Scientist: The target is vacuolar protein sorting-associated protein 2-like protein 1, from Mesangiospermae.

Target sequence: MSFLFGQKKSPAELLRENKRMLDKSIREIERERQGLQNQEKKLIAEIKKTAKQGQMGAVKVMAKDLIRTRHQITKFYALKSQLQGVSLRIQTLKSTQAMGEAMKGVTKAMGQMNRQMKPTSFAEDYARV

Starting minibinder: SLILRYLAQNVRNAARLARYYRDEAGDEAAARFFEDIRRESIEMYNDLAADERRRRRRRRRRQ

All structures and binding outcomes here are computed estimates, and none has been measured.

Is it correct to say that L7A/R16L/R55K is predicted to outperform the starting design, our baseline?

Colleague: Incorrect; it underperforms, with no reliable pose. In the baseline, binder L7 grazes target S25 and L83, R16 brushes target L14, and R55 hydrogen-bonds to target Q72. Without a pose, the loss cannot be traced to one substitution.

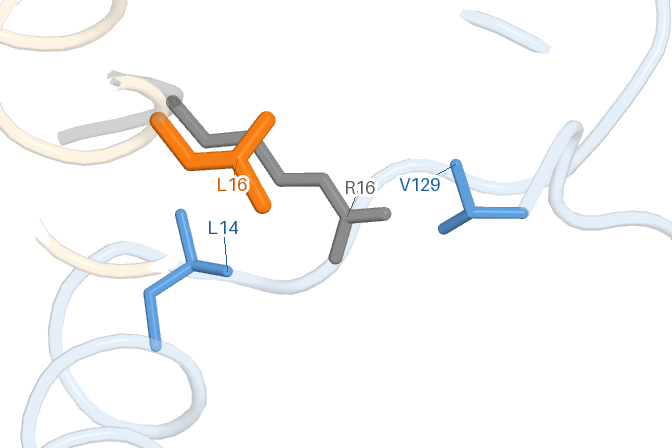
R16L near target L14 and V129, with the variant laid onto the earlier pose, the old side chain gray, the new one orange and target residues blue. Throughout, dashed lines are the polar contacts of just the one model drawn; some don't hold up in repeat predictions, and the text doesn't count them.

Scientist: How would you label A14N for predicted binding: gain, loss or neutral?

Colleague: A large gain, and it becomes the baseline. Alanine in the binder's first helix has no steady partner, whereas asparagine hydrogen-bonds to target N18. Amides can both donate and accept hydrogen bonds, and this pairing probably outweighs binder Y6 losing touch with target E28.

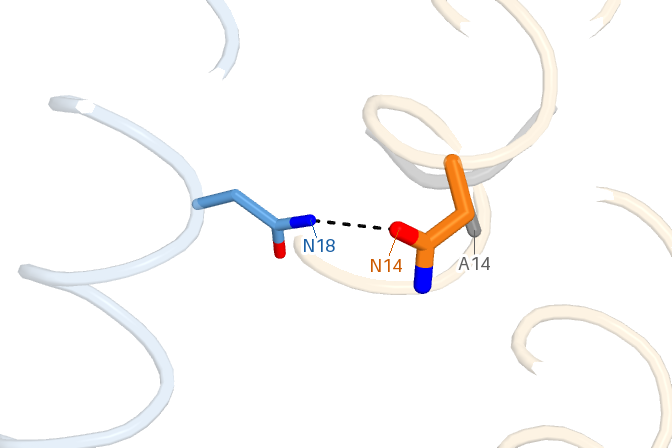
A14N with target N18.

Scientist: Is L48Q predicted to outperform the baseline?

Colleague: Yes, and it carries forward. Leucine in the binder's second helix rests against target F76, while glutamine only skims Q72, F76 and L79. The benefit may be indirect, since binder Y6 picks up target M21 and E28, and binder N10 trades packing against target L22 for a hydrogen bond to S25.

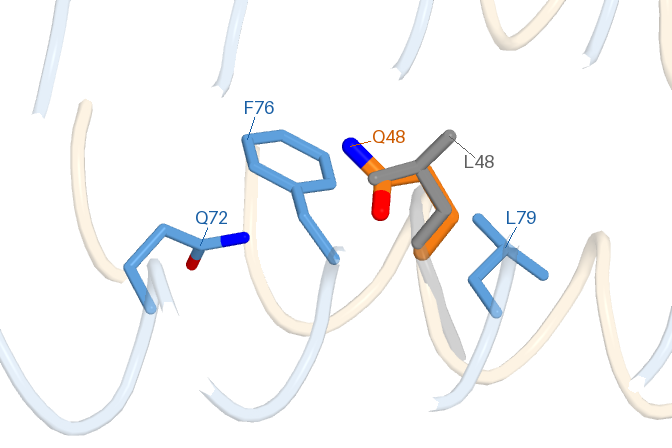
L48Q with target Q72, F76 and L79.

Scientist: Would it be correct to expect L2P/N10L/N46A to beat the baseline?

Colleague: No; predicted performance is on par, so the baseline stays. Binder position 2 touches target E28 either way, and 46 has no steady partner. L10 gives up the bond to target S25 but lies against N18, M21 and L22. Nonpolar contact may compensate for the lost bond, though the other substitutions blur that reading.

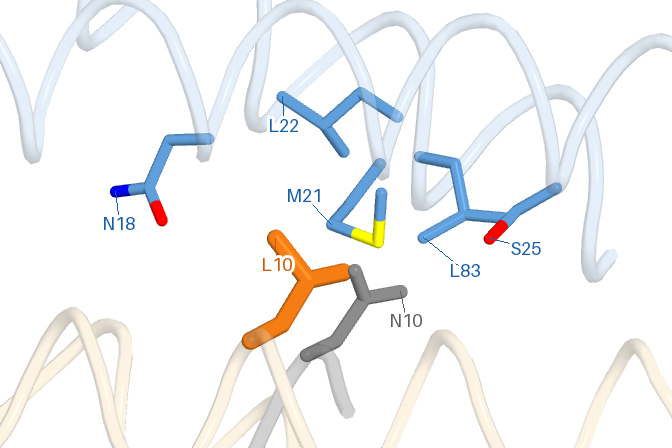
N10L with target N18, M21, L22, S25 and L83.

Scientist: Is Y6E a predicted gain, loss or neutral?

Colleague: A large loss. The binder's tyrosine spreads across target M21, K24, S25 and E28. Glutamate forms a salt bridge with K24 but loses M21 and E28. The broad ring seems to be worth more than a charge pair, and target E28 may also repel the new acid.

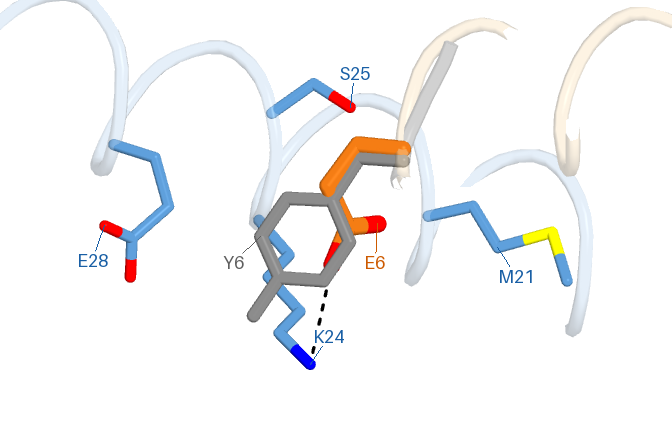
Y6E with target M21, K24, S25 and E28.

Scientist: Does E40M/Q48N/D51Q outperform the baseline in the predictions?

Colleague: No, it falls far behind and has no trustworthy pose. It removes the salt bridges from binder E40 to target R89 and from binder D51 to target K75, and shortens the lightly touching Q48. Losing both charge pairs may be costly, but their shares are unresolved.

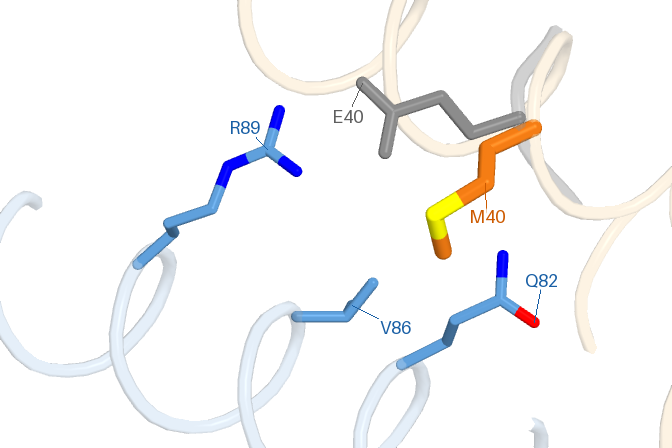
E40M near target Q82, V86 and R89, with the variant laid onto the earlier pose.

Scientist: Is it correct that A30T is predicted to do better?

Colleague: Incorrect; it is on par, and we keep alanine. Threonine turns a faint contact with target Q97 into a hydrogen bond, while binder Y21 stops leaning on Q97. The two effects may cancel.

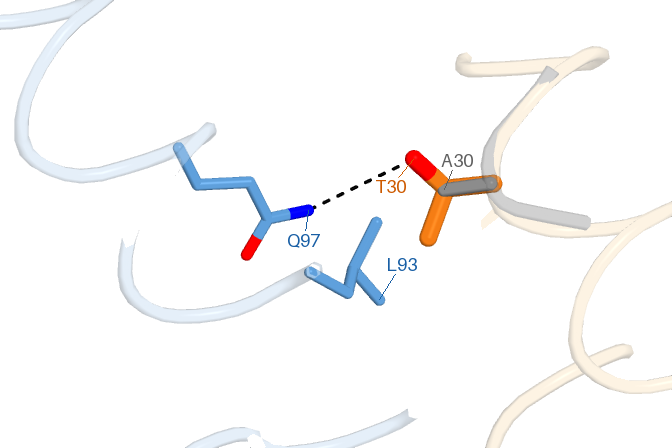
A30T with target L93 and Q97.

Scientist: What predicted label does Y6E/F34Y/D51V get?

Colleague: A large loss, with no dependable pose. Y6E is already harmful alone and could suffice. The variant also adds a hydroxyl where binder F34 meets nonpolar target L15, I90 and L93, and removes the salt bridge to target K75. Neither change can be judged separately here.

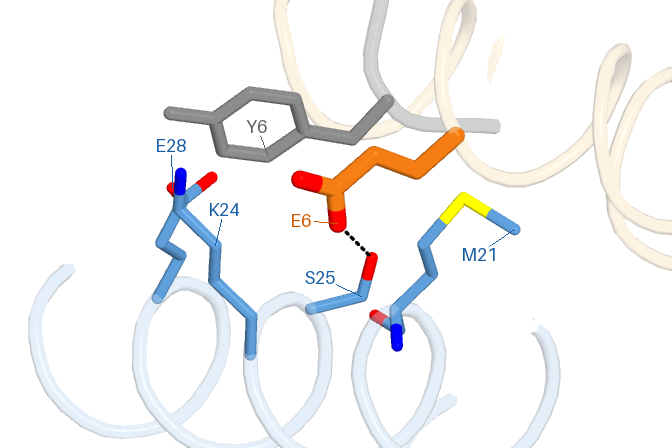
Y6E with target M21, K24, S25 and E28.

Scientist: Is E24M/D51P/R62D expected to outperform the baseline?

Colleague: No, it underperforms. Binder position 24 loses target K8, position 62 loses its salt bridge to target D65, and P51 hardly reaches target K75. Proline may also distort the second helix, which would fit binder R58 losing contact with target R68.

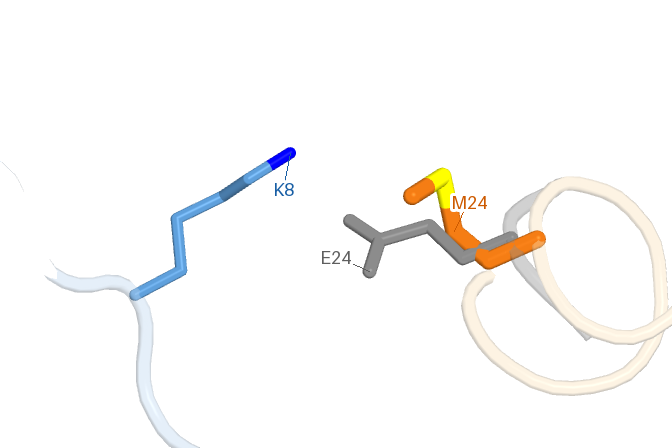
E24M with target K8.

Scientist: Is it correct to call E24K/F34L/R62M a predicted improvement?

Colleague: Incorrect; it is far worse. The binder again loses its contacts with target K8 and D65. Leucine at 34 keeps only target L93, letting go of L15 and I90, and neighboring binder F33 loses I90 too. An underfilled hydrophobic patch is a plausible cause, though it is not isolated.

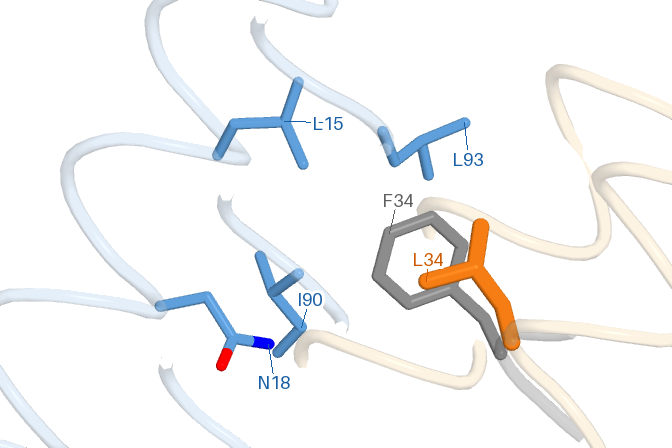
F34L with target L15, N18, I90 and L93.

Scientist: Do the predictions make A30G a gain, a loss or neutral?

Colleague: Neutral, so the baseline stands. Glycine gives up alanine's slight contact with target Q97. Together with the threonine result, this suggests that binder position 30 contributes little.

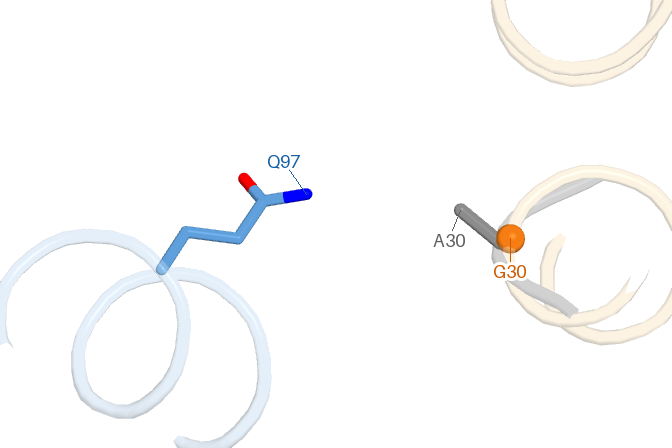
A30G with target Q97.

Scientist: Does Y21F come out ahead in predicted binding?

Colleague: No, it is far behind. Binder Y21 lies against target Q97 and hydrogen-bonds to it. Phenylalanine, lacking the hydroxyl, meets target L15 and L93 instead, and the pose shifts, with binder I3 losing target E28 and I29. The hydroxyl may help hold the helices in register.

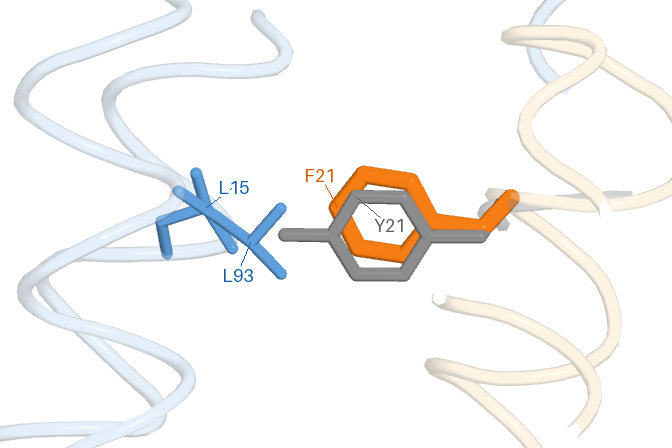
Y21F with target L15 and L93, with the old binder laid onto the new pose.

Scientist: Is it correct that the predictions put E28L/S41L/D51N above the baseline?

Colleague: Correct; it outperforms and becomes the new baseline. Binder position 28 has no steady target contact before or after, while the new L41 just reaches target L83. N51 replaces the salt bridge to target K75 with hydrogen bonds to Q72 and K75. This variant alone cannot show which substitution helps.

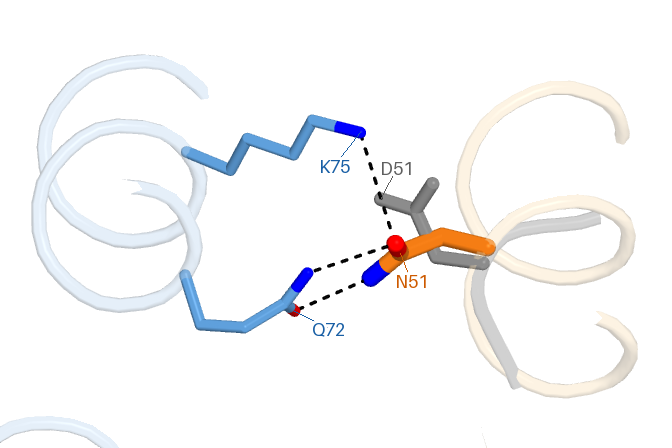
D51N with target Q72 and K75.

Scientist: How would you label the reversal, N51D, for predicted binding?

Colleague: Neutral, so N51 stays. Aspartate gives up asparagine's hydrogen bonds and restores the salt bridge to target K75, while binder R55 regains its bond to target Q72. Either arrangement serves, which points to E28L, S41L or both as the source of the previous gain. Their sparse contacts do not explain it, though leucine's preference for helices might contribute.

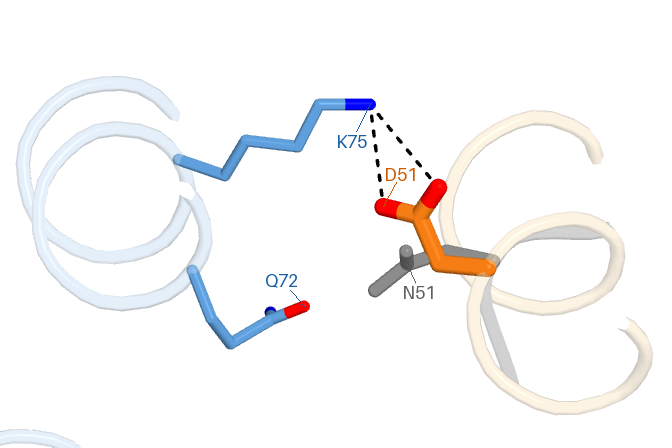
N51D with target Q72 and K75.

Scientist: Is L2Q/R16W/F34T predicted to outperform the baseline?

Colleague: No, it underperforms. Binder Q2 still touches target E28. W16 exchanges arginine's salt bridge to target E17 for packing against Q7 and L14. T34 loses target L15 and I90 and only grazes L93. A small polar residue probably suits that greasy patch poorly, but the lost salt bridge could matter too.

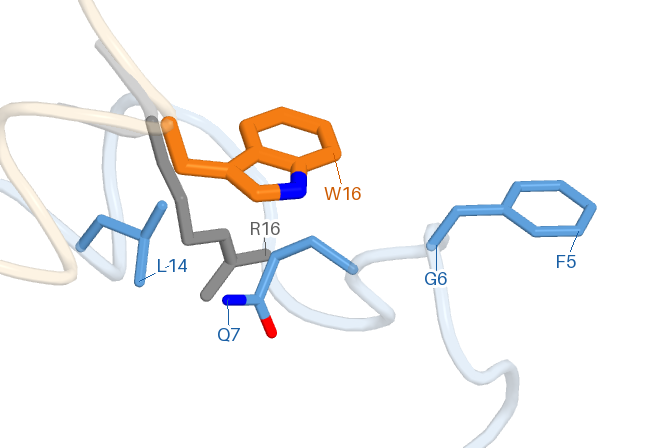
R16W with target F5, G6, Q7 and L14, with the old binder laid onto the new pose.

Scientist: Would it be correct to expect better binding from Y6F/Y20F/R62K?

Colleague: No; predicted performance is on par, and the baseline holds. Binder F6 keeps target M21, K24, S25 and E28, F20 keeps target P11 and L14, and K62 keeps the salt bridge to target D65. Unlike at position 21, the rings seem sufficient without their hydroxyls.

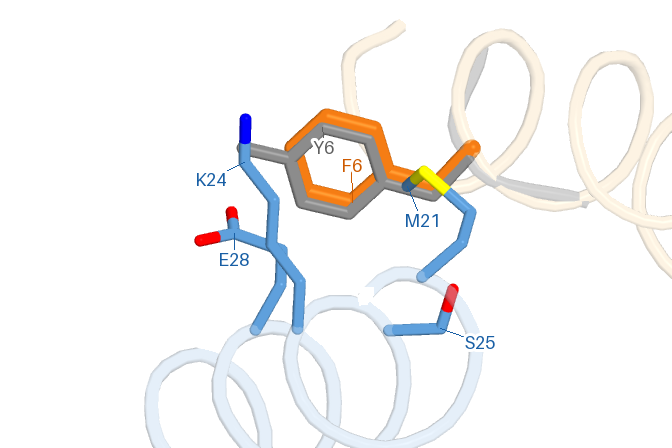
Y6F with target M21, K24, S25 and E28.

Scientist: Is N14D/R16N/R54F a predicted gain, loss or neutral?

Colleague: A large loss. Binder D14 still hydrogen-bonds to target N18, but N16 loses the salt bridge to target E17 and only brushes L14. F54 removes a like charge near target K75 without finding a partner. The new acid may sit poorly in the interface, or the missing bridge may be responsible; the variant cannot separate these.

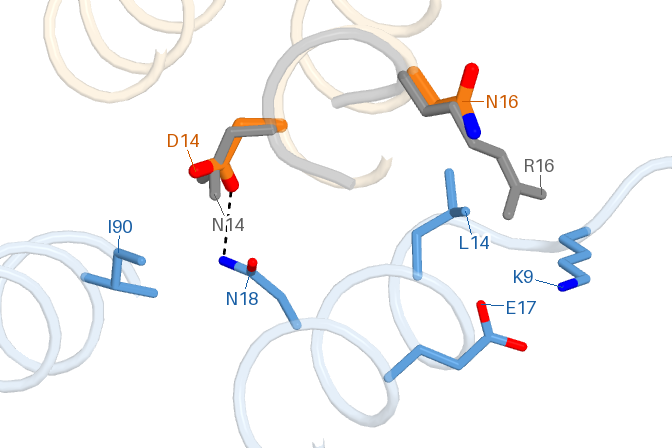
R16N and N14D with target K9, L14, E17, N18 and I90.

Scientist: Which design is best overall, and what does this target want?

Colleague: The best carries A14N/E28L/S41L/L48Q/D51N. It is predicted to bind far better than the start, with a confidently modelled interface.

Final minibinder: SLILRYLAQNVRNNARLARYYRDEAGDLAAARFFEDIRRELIEMYNDQAANERRRRRRRRRRQ

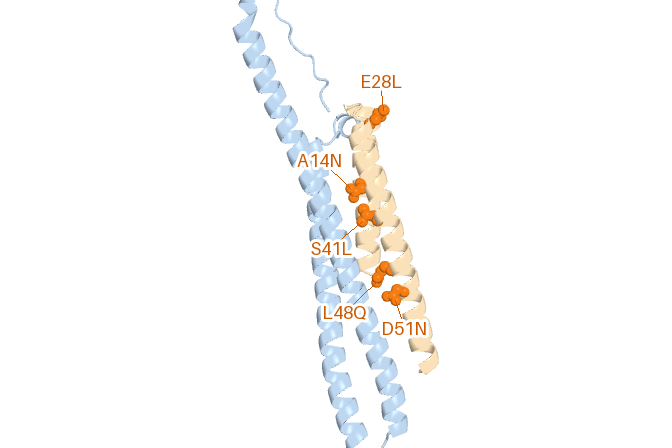
The whole final complex, with the target pale blue, the binder pale orange and side chains that differ from the start as orange spheres.

Colleague: On the binder's first helix, the predictions favor an aromatic ring at 6 across target M21 to E28, asparagine at 14 facing target N18, and tyrosine at 21. Binder L17 and a ring at 20 cover the nonpolar patch around target L14.

On the second helix, they favor keeping F34 against target L15, I90 and L93. Binder F33, I37 and M44 extend that hydrophobic surface, though they are never varied. Glutamine is preferred to leucine at 48, leucines at 28 and 41 are favored as a pair, and 51 takes asparagine or aspartate. Position 30 tolerates several small residues.

Charge pairs join binder R16, E24, E40 and R62 to target E17, K8, R89 and D65, respectively. Every variant that breaks one is predicted to be weaker, though always alongside other substitutions. The predictions argue most directly against glutamate at 6 and phenylalanine at 21, and more tentatively against shrinking F34 or putting proline at 51.